Client: How does this 90-residue minibinder sit on its target, a peptidase C39-like domain-containing protein from Priestia?

Target: MKIGKALSAIGLGVLMASTYLPSVEAAEQPDRLTTRDRGGTSLTYNIHEIEKVPSHKQAVGDKYDANCALIALTNLILYWDQKYPQLVGTDDWTRVENRLAALSNFDKQGTFYRSQYKPVLEEFIAEHGLSNYLEVKVIQNPTYEDVERYVSQGYPVQLSFNNYSYGAVKGFGDNHSVIIKGVVRMGNVKNVILRSGWKPVPDNAYHRWDDLQAKEQISVIVRK

Starting binder: MEKTIFYTKEDLREILKFLKGFFGEALSDEEIIEKLVDLLADDKDALLRILLAFQNIKSEEDIKDFKFFVKDIFENDFKDNLDVLEKVFN

This is the structural model for those sequences.
């Protein structure tokens, strides 16, 4: 019953989204005048969203405990693999995760420390012959504007944060590592679109920047 | 890139009625629906996040993600309305 309803709901959901919500298409859509005549209101916002950011997630029972950073950096490498196939050449996320774990000495440490992200990523880049093309930037205690600058240039941003309270990211737990794939600004209201990296949480997670706690570090792979 | 999304309270009602098929029958209560519409209309940031998530529904998995998000937003942004939330999500 629920499976049959879910299949019907997929079709209805797509139809309802197309039929009942205003279009986010180009500004010259004729339907905008008709919507305005209905006495509606509007939200005007700026968005930059990066396409095809991978969404592998940590889950209970994974090979590595507490592997959110391994998964986030794996997604980041696989994004760049789409542009530089020398990095991996396949969609084998477990091979990438295993290599990052080896480079960071994860099995001995029991964790992947934030201080290691840059040197480990740069070693991964170098061992695949891309040191002249790619480099890693790290910012401590980043601002939204730091993130916005990278994302608007098409660079996905790894974020390390610690969620001590029950804000919008309550489902992530205390310490978490994610990829920011989008930024959405409405005046002074600043939002991010995350690849959540956590199995119980959606692939896309939409949060206020200010609801993310203890935003300690970002890491970005950029073109030289 | 600047974008504009247009909506009415009726659009919000239709989104909530769409969720009815996934949250059970709590959303058949018109008074509950109208209270939720007013809560969303008063919080444009929460509304924008919901509208963006709704417009990205392309699969059954996206519907589950959308339900999770709506629940998360309501529980965090509208926690002073626990009696309403209990009816919607239980």
């Amino acid at each position: 019953m629920k499976i049959g309803k879910a299949l019907s709901a997929i079709g209805l959901g797509v139809l309802m989204a197309s039929t009942y919500l205003p279009s986010v298409e180009a500004a010259e859509q004729p339907d905008r005048l008709t919507t305005r005549d209905r006495g509606g209101t509007s939200l005007t916002y700026n968005i930059h969203e990066i396409e095809k950011v991978p969404s592998h997630k940590q889950a209970v029972g994974d090979k590595y405990d507490a592997n959110c950073a391994l998964i986030a950096l794996t997604n980041l490498i696989l994004y760049w693999d789409q542009k530089y196939p020398q990095l991996v050449g396949t969609d084998d996320w477990t091979r990438v995760e295993n290599r990052l774990a080896a480079l960071s000495n994860f099995d001995k440490q029991g964790t992947f420390y934030r201080s290691q992200y840059k040197p480990v990523l740069e070693e991964f880049i170098a061992e695949h012959g891309l040191s002249n093309y790619l480099e890693v930037k790290v910012i401590q205690n980043p601002t939204y504007e730091d993130v916005e600058r990278y994302v608007s240039q098409g660079y996905p941003v790894q974020l390390s944060f610690n969620n001590y309270s029950y804000g919008a990211v309550k489902g992530f737990g205390d310490n978490h590592s994610v990829i920011i794939k989008g930024v959405v600004r409405m005046g002074n209201v600043k939002n991010v679109i995350l690849r959540s990296g956590w199995k119980p949480v959606p692939d896309n997670a939409y949060h206020r920047w200010d609801d993310l706690q203890a935003k300690e570090q970002i890491s970005v792979i950029v073109r030289k | 890139m600047e974008k504009t999304i247009f909506y009415t309270k009726e659009d919000l009602r239709e989104i909530l009625k769409f969720l009815k098929g996934f949250f059970g029958e709590a959303l058949s209560d018109e008074e509950i629906i109208e209270k939720l519409v007013d809560l969303l209309a008063d919080d444009k940031d929460a509304l924008l996040r919901i509208l963006l998530a709704f417009q990205n529904i392309k699969s059954e998995e996206d519907i589950k993600d959308f339900k999770f998000f709506v629940k998360d937003i309501f529980e965090n942004d509208f926690k002073d309305n626990l009696d309403v939330l209990e009816k919607v999500f239980n």

Consultant: All structures and binding effects here come from computation, not measurement. The binder's Lys3, Ile5 and Tyr7 pair through their backbones with the target strand running from Thr41 to Ile47. Its third helix lays Leu48 and Leu52 against target Leu43, Tyr45, Val184 and Met186, and reaches target Tyr206 and Arg208.

Client: Does Phe6→Glu + Lys58→Ala reduce binding?

Consultant: Yes, sharply, in the prediction, and no reliable pose remains. Binder Phe6 rests against target Thr35, Arg36 and Ser42, while Lys58 only grazes target Ile10. Losing the ring is the likelier cause, though the mutations aren't separated.

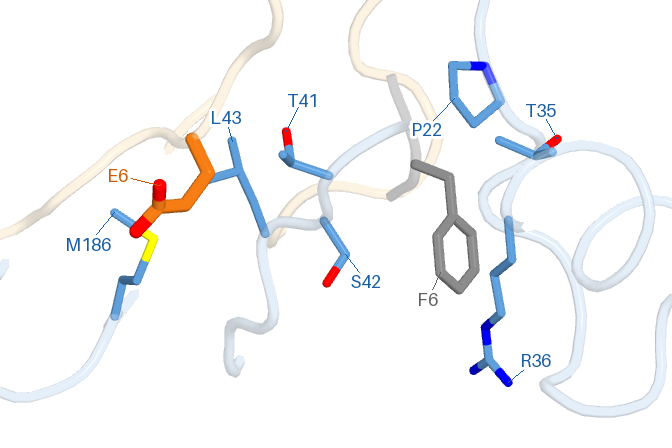
Phe6→Glu overlaid on the earlier pose near target Thr35, Arg36 and Ser42, with the old side chain gray, the new orange and target residues blue. Each close-up shows one of several predicted models, with close polar atoms joined by dashes; some don't hold up in repeat predictions, and the text doesn't count them.

Client: How would you describe the impact of Asp45→Asn + Phe69→Ser?

Consultant: Strongly positive, most likely, making this the current lead. Asn45 keeps the hydrogen bond to target Asn191 but gives up the salt bridge to target Arg208, which binder Asp43 takes over as the pose shifts. Ser69 only brushes target Tyr206, where phenylalanine packs. Either mutation could be responsible.

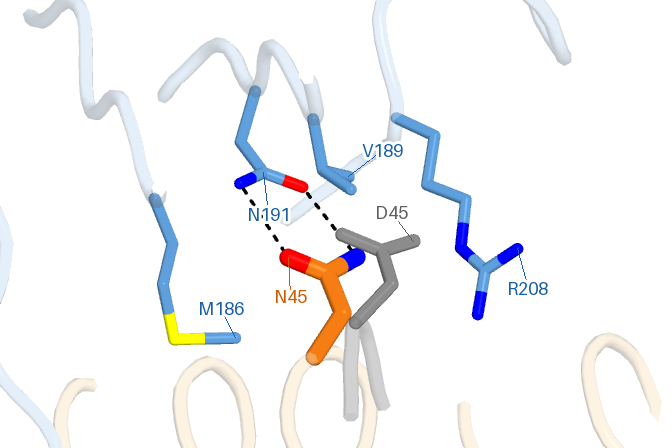
Asp45→Asn beside target Val189, Asn191 and Arg208.

Client: Does Phe6→Leu + Thr8→Ile make a better or a worse binder?

Consultant: A much worse one, by prediction, with no dependable pose. In the lead, Phe6 meets target Ala17 and Ser42, and Thr8 skims target Gly40. Leucine is hydrophobic too, so the ring's shape may matter, unless Ile8 is responsible.

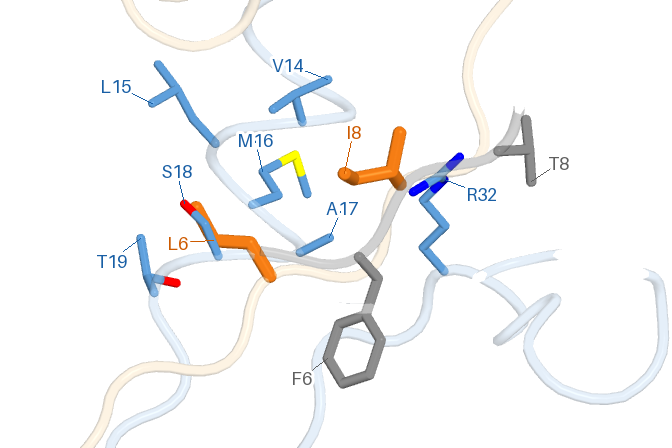
Phe6→Leu + Thr8→Ile overlaid on the earlier pose near target Met16, Ala17 and Ser18.

Client: Does Asp43→Thr + Ala53→Phe weaken binding?

Consultant: Yes, predicted binding falls steeply. Uncharged Thr43 loses the salt bridge to target Arg208. Phe53 still touches target Tyr206, but the pose shifts and binder Asn56 loses its hydrogen bond to that tyrosine, possibly through crowding.

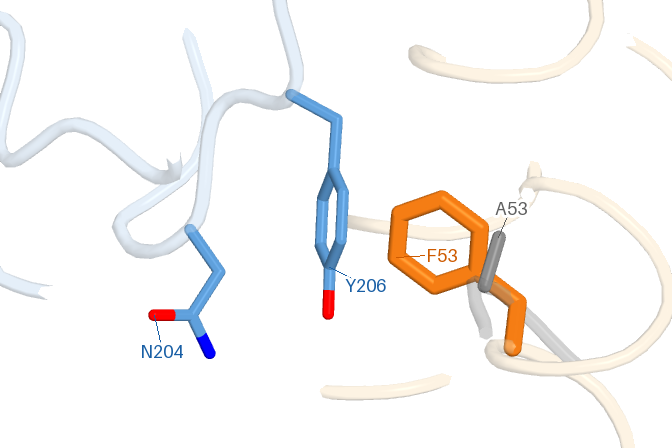
Ala53→Phe near target Asn204 and Tyr206, with the old binder overlaid on the new pose.

Client: What is the impact of Asp11→Leu + Asp77→Thr?

Consultant: Negative, most likely. Leu11 gains contact with target Met16, but Thr77 cannot keep aspartate's salt bridge to target Arg208, and binder Asp43 loses its bridge too. That plausibly outweighs relieving repulsion from target Asp211.

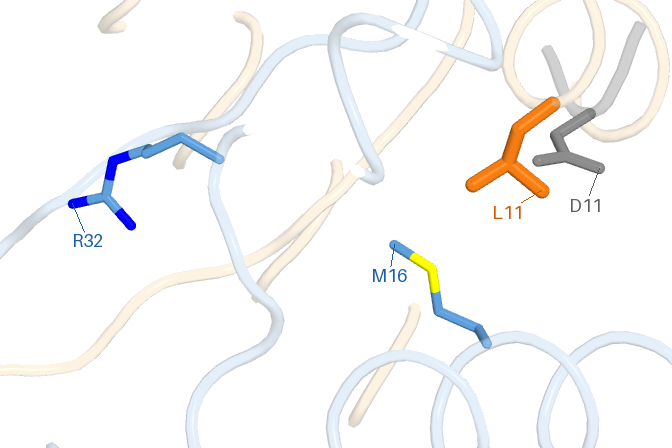
Asp11→Leu with target Met16 and Arg32.

Client: Is the binder better or worse with Gln55→Lys + Glu75→Tyr?

Consultant: Better, as modelled, and this becomes the current lead. Tyr75 lies against target Gly167, where glutamate has no steady partner, and binder Phe68 picks up target Val169. Position 55 makes only glancing contact either way. Covering that target loop may be what helps.

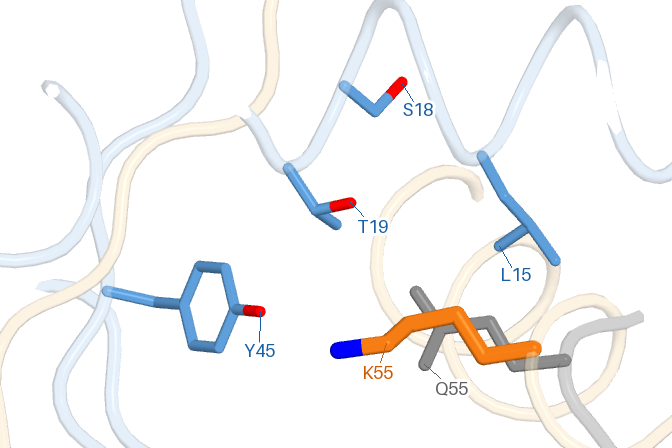
Gln55→Lys with target Leu15, Ser18 and Tyr45.

Client: Does Glu2→Ser + Thr4→Trp reduce binding?

Consultant: Yes, the predicted loss is large, and the pose becomes uncertain. In the lead, Glu2 lies against target Thr44 and Thr4 hydrogen-bonds to it. Tryptophan may be too bulky there, although the shorter serine could also cost contact.

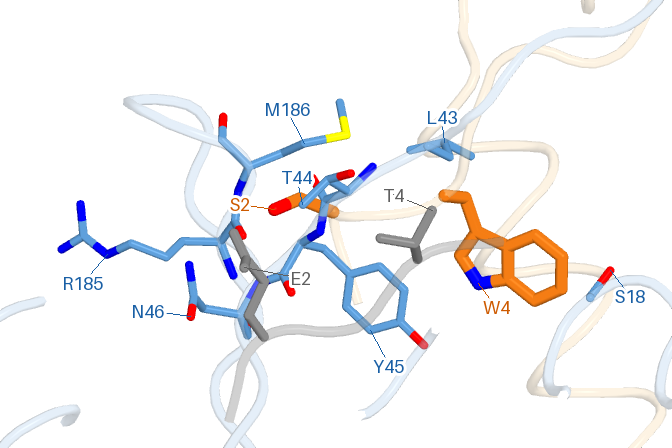
Glu2→Ser + Thr4→Trp overlaid on the earlier pose near target Thr44, Tyr45 and Asn46.

Client: How would you describe the effect of Lys71→Asn + Ile73→Met?

Consultant: Probably negative, on the predictions. Asn71 loosens lysine's packing against target Ala168, and Met73 loses a faint contact with target Tyr206. The pose shifts and binder Asp43 parts from target Arg208, which may add to the cost.

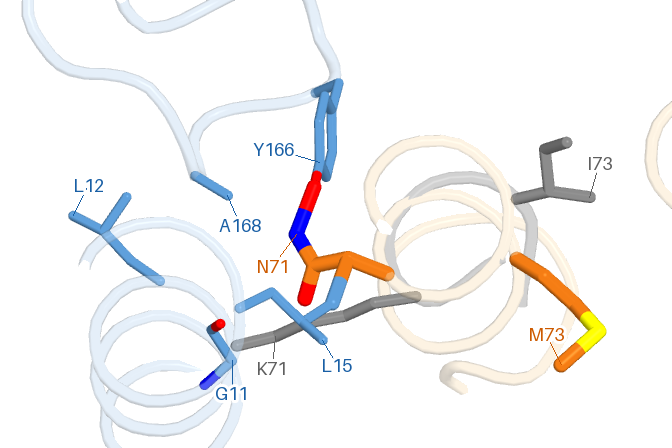
Lys71→Asn + Ile73→Met with target Tyr166 and Ala168, the old binder overlaid on the new pose.

Client: Better or worse with Asp42→Glu + Asn76→Ser?

Consultant: Neither; predicted binding stays comparable, and the lead is unchanged. Binder position 42 has no steady partner either way. Ser76 gives up packing on target Tyr166 and a hydrogen bond to target Gly167's backbone, so those seem dispensable.

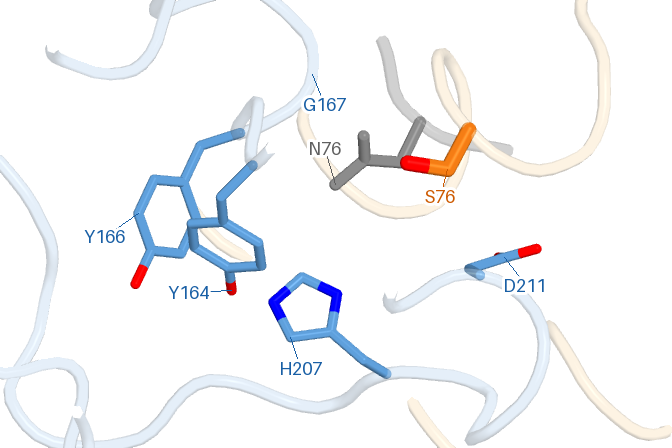
Asn76→Ser beside target Tyr166 and Gly167.

Client: Does Ile15→Leu + Leu51→Thr lower binding?

Consultant: No, predicted binding holds, though the mutant isn't kept. Both original side chains only graze the target, near its Val14, so there may be little to lose. Binder Arg49 and Asn56 drop their hydrogen bonds to target Tyr206 without evident cost.

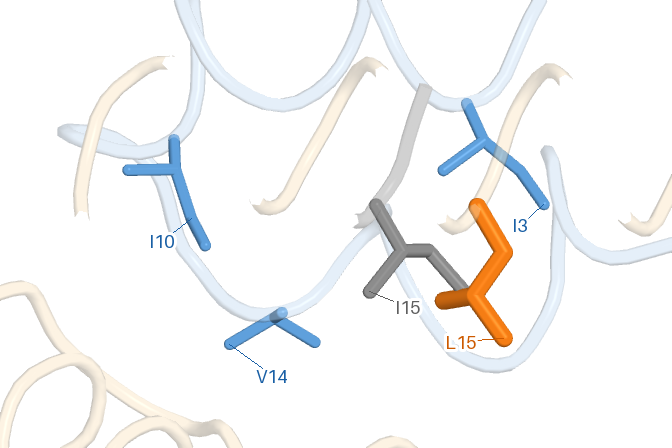
Ile15→Leu near target Ile10 and Val14.

Client: What about the impact of Ile15→Leu + Ile73→Leu?

Consultant: Negative, most likely. Leu15 reaches target Leu12, but Leu73 loses touch with target Tyr206, and the shifted pose takes binder Asn45 off target Arg208. Since the previous mutant tolerates Leu15, suspicion falls on position 73, though its slight contact explains little.

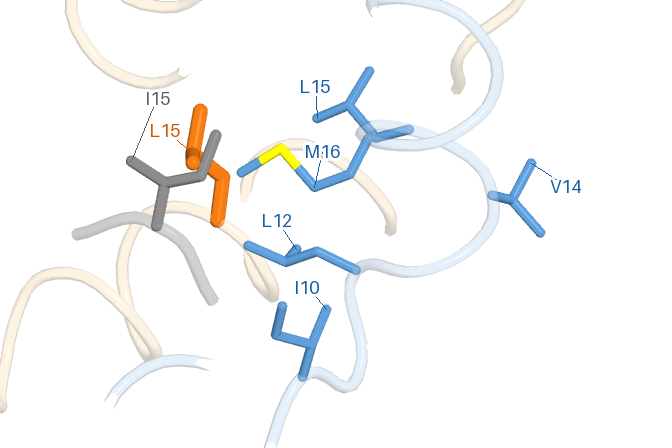
Ile15→Leu among target Ile10, Leu12 and Val14.

Client: Does Phe18→Thr + Phe54→Ala give a better or a worse binder?

Consultant: A better one, in the model, and it takes over as the current lead. Both rings pack around target Ile10. With smaller side chains the pose shifts: Thr18 meets target Leu12, Ala54 meets target Met16, and binder Ile5 gains target Tyr20 and Leu43. Less bulk may let the target's hydrophobic helix settle differently.

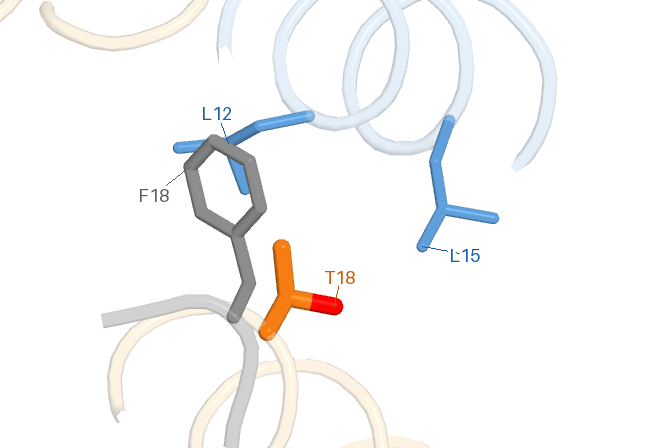
Phe18→Thr near target Leu12 and Leu15, with the old binder overlaid on the new pose.

Client: Does Ile15→Leu + Lys44→Ser reduce binding?

Consultant: No, it is predicted to hold, and the lead stays. Leu15 keeps target Met16 but loses Tyr20. Ser44 still touches target Leu43 and Met186, so lysine's hydrogen bonds to target Thr41 and Ser42 appear optional.

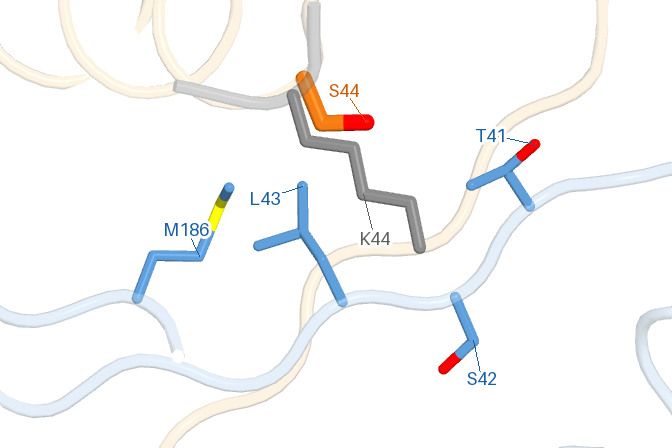
Lys44→Ser with target Thr41, Ser42, Leu43 and Met186.

Client: How would you describe the impact of Glu2→Ser + Ala53→Met?

Consultant: Strongly negative, most likely. Ser2 keeps its backbone hydrogen bond to target Asn46 but loses target Thr44. Met53 stays on target Tyr206 while the pose shifts, as with phenylalanine, suggesting limited room. But Ser2 also appears in an earlier large drop, so either could matter.

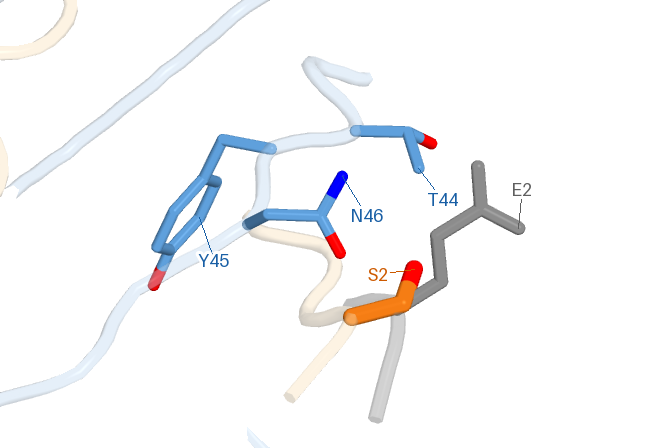
Glu2→Ser beside target Thr44, Tyr45 and Asn46.

Client: Is Phe66→Trp + Ile73→Arg better or worse?

Consultant: Far worse, by prediction, without a credible pose. Phe66 packs against target Leu12, where tryptophan may not fit. Ile73 hardly reaches the target, yet every mutant replacing it fares worse, so it may support the binder's own fold.

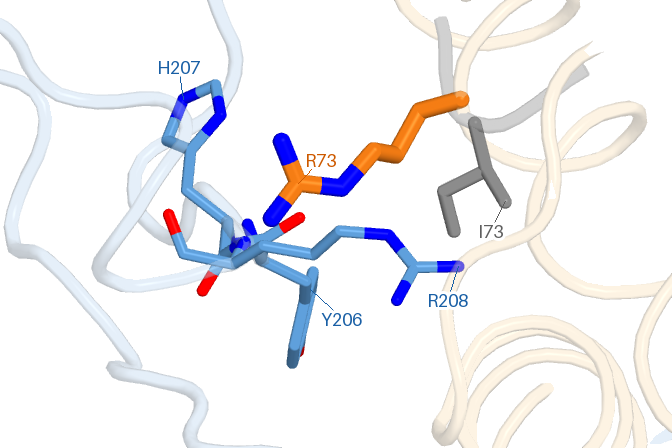
Ile73→Arg overlaid on the earlier pose near target Tyr206, His207 and Arg208.

Client: Does Asp11→Tyr + Asp65→Tyr reduce binding?

Consultant: Yes, predicted binding drops. Tyr65 adds target Val201 to its contact with Pro202, but Tyr11 leaves target Tyr20 and only brushes Leu21. Binder Ile5 also loses that tyrosine, so disturbed packing there may be the cost.

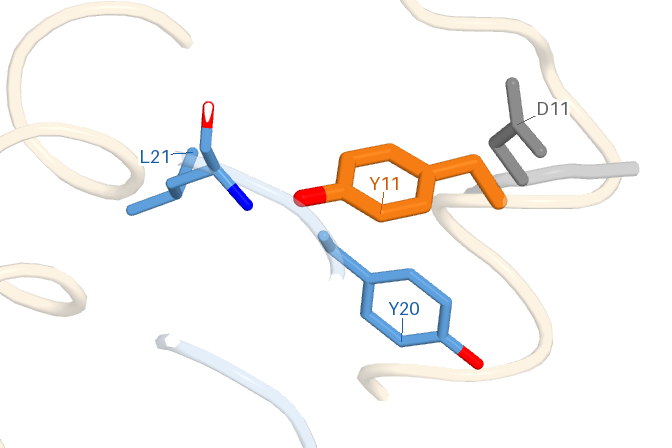
Asp11→Tyr beside target Tyr20 and Leu21.

Client: Which design comes out best overall?

Consultant: The current lead, carrying Phe18→Thr + Asp45→Asn + Phe54→Ala + Gln55→Lys + Phe69→Ser + Glu75→Tyr. It is predicted to bind far better than the start, with a confidently modelled interface.

Final binder: MEKTIFYTKEDLREILKTLKGFFGEALSDEEIIEKLVDLLADDKNALLRILLAAKNIKSEEDIKDFKFSVKDIFYNDFKDNLDVLEKVFN

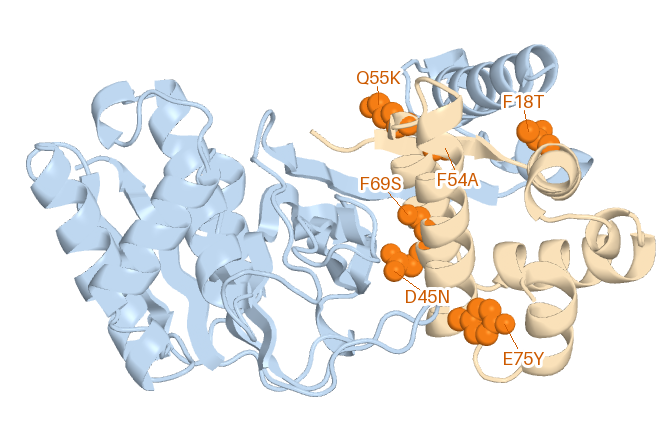
The final complex, with the target pale blue, the binder pale orange and the side chains that differ from the start as orange spheres.

Client: So what does this target want from a binder?

Consultant: The predictions favor backbone pairing through binder Lys3, Ile5 and Tyr7, with Glu2, Thr4 and aromatic Phe6 retained. Hydrophobic Leu48 and Leu52 cover the target's sheet, acidic Asp43 and Asp77 meet target Arg208, and neutral Asn45 bonds to target Asn191. Small side chains at binder positions 18 and 54 suit the target's helix, Ser69 is enough near target Tyr206, and Phe68 and Tyr75 cover the target loop around Gly167.

They disfavor bulk at binder positions 4, 53 and 66, losing the salt bridges to target Arg208, and replacing binder Asp11 or Ile73. Because the mutations come in pairs, each single-position preference remains an inference.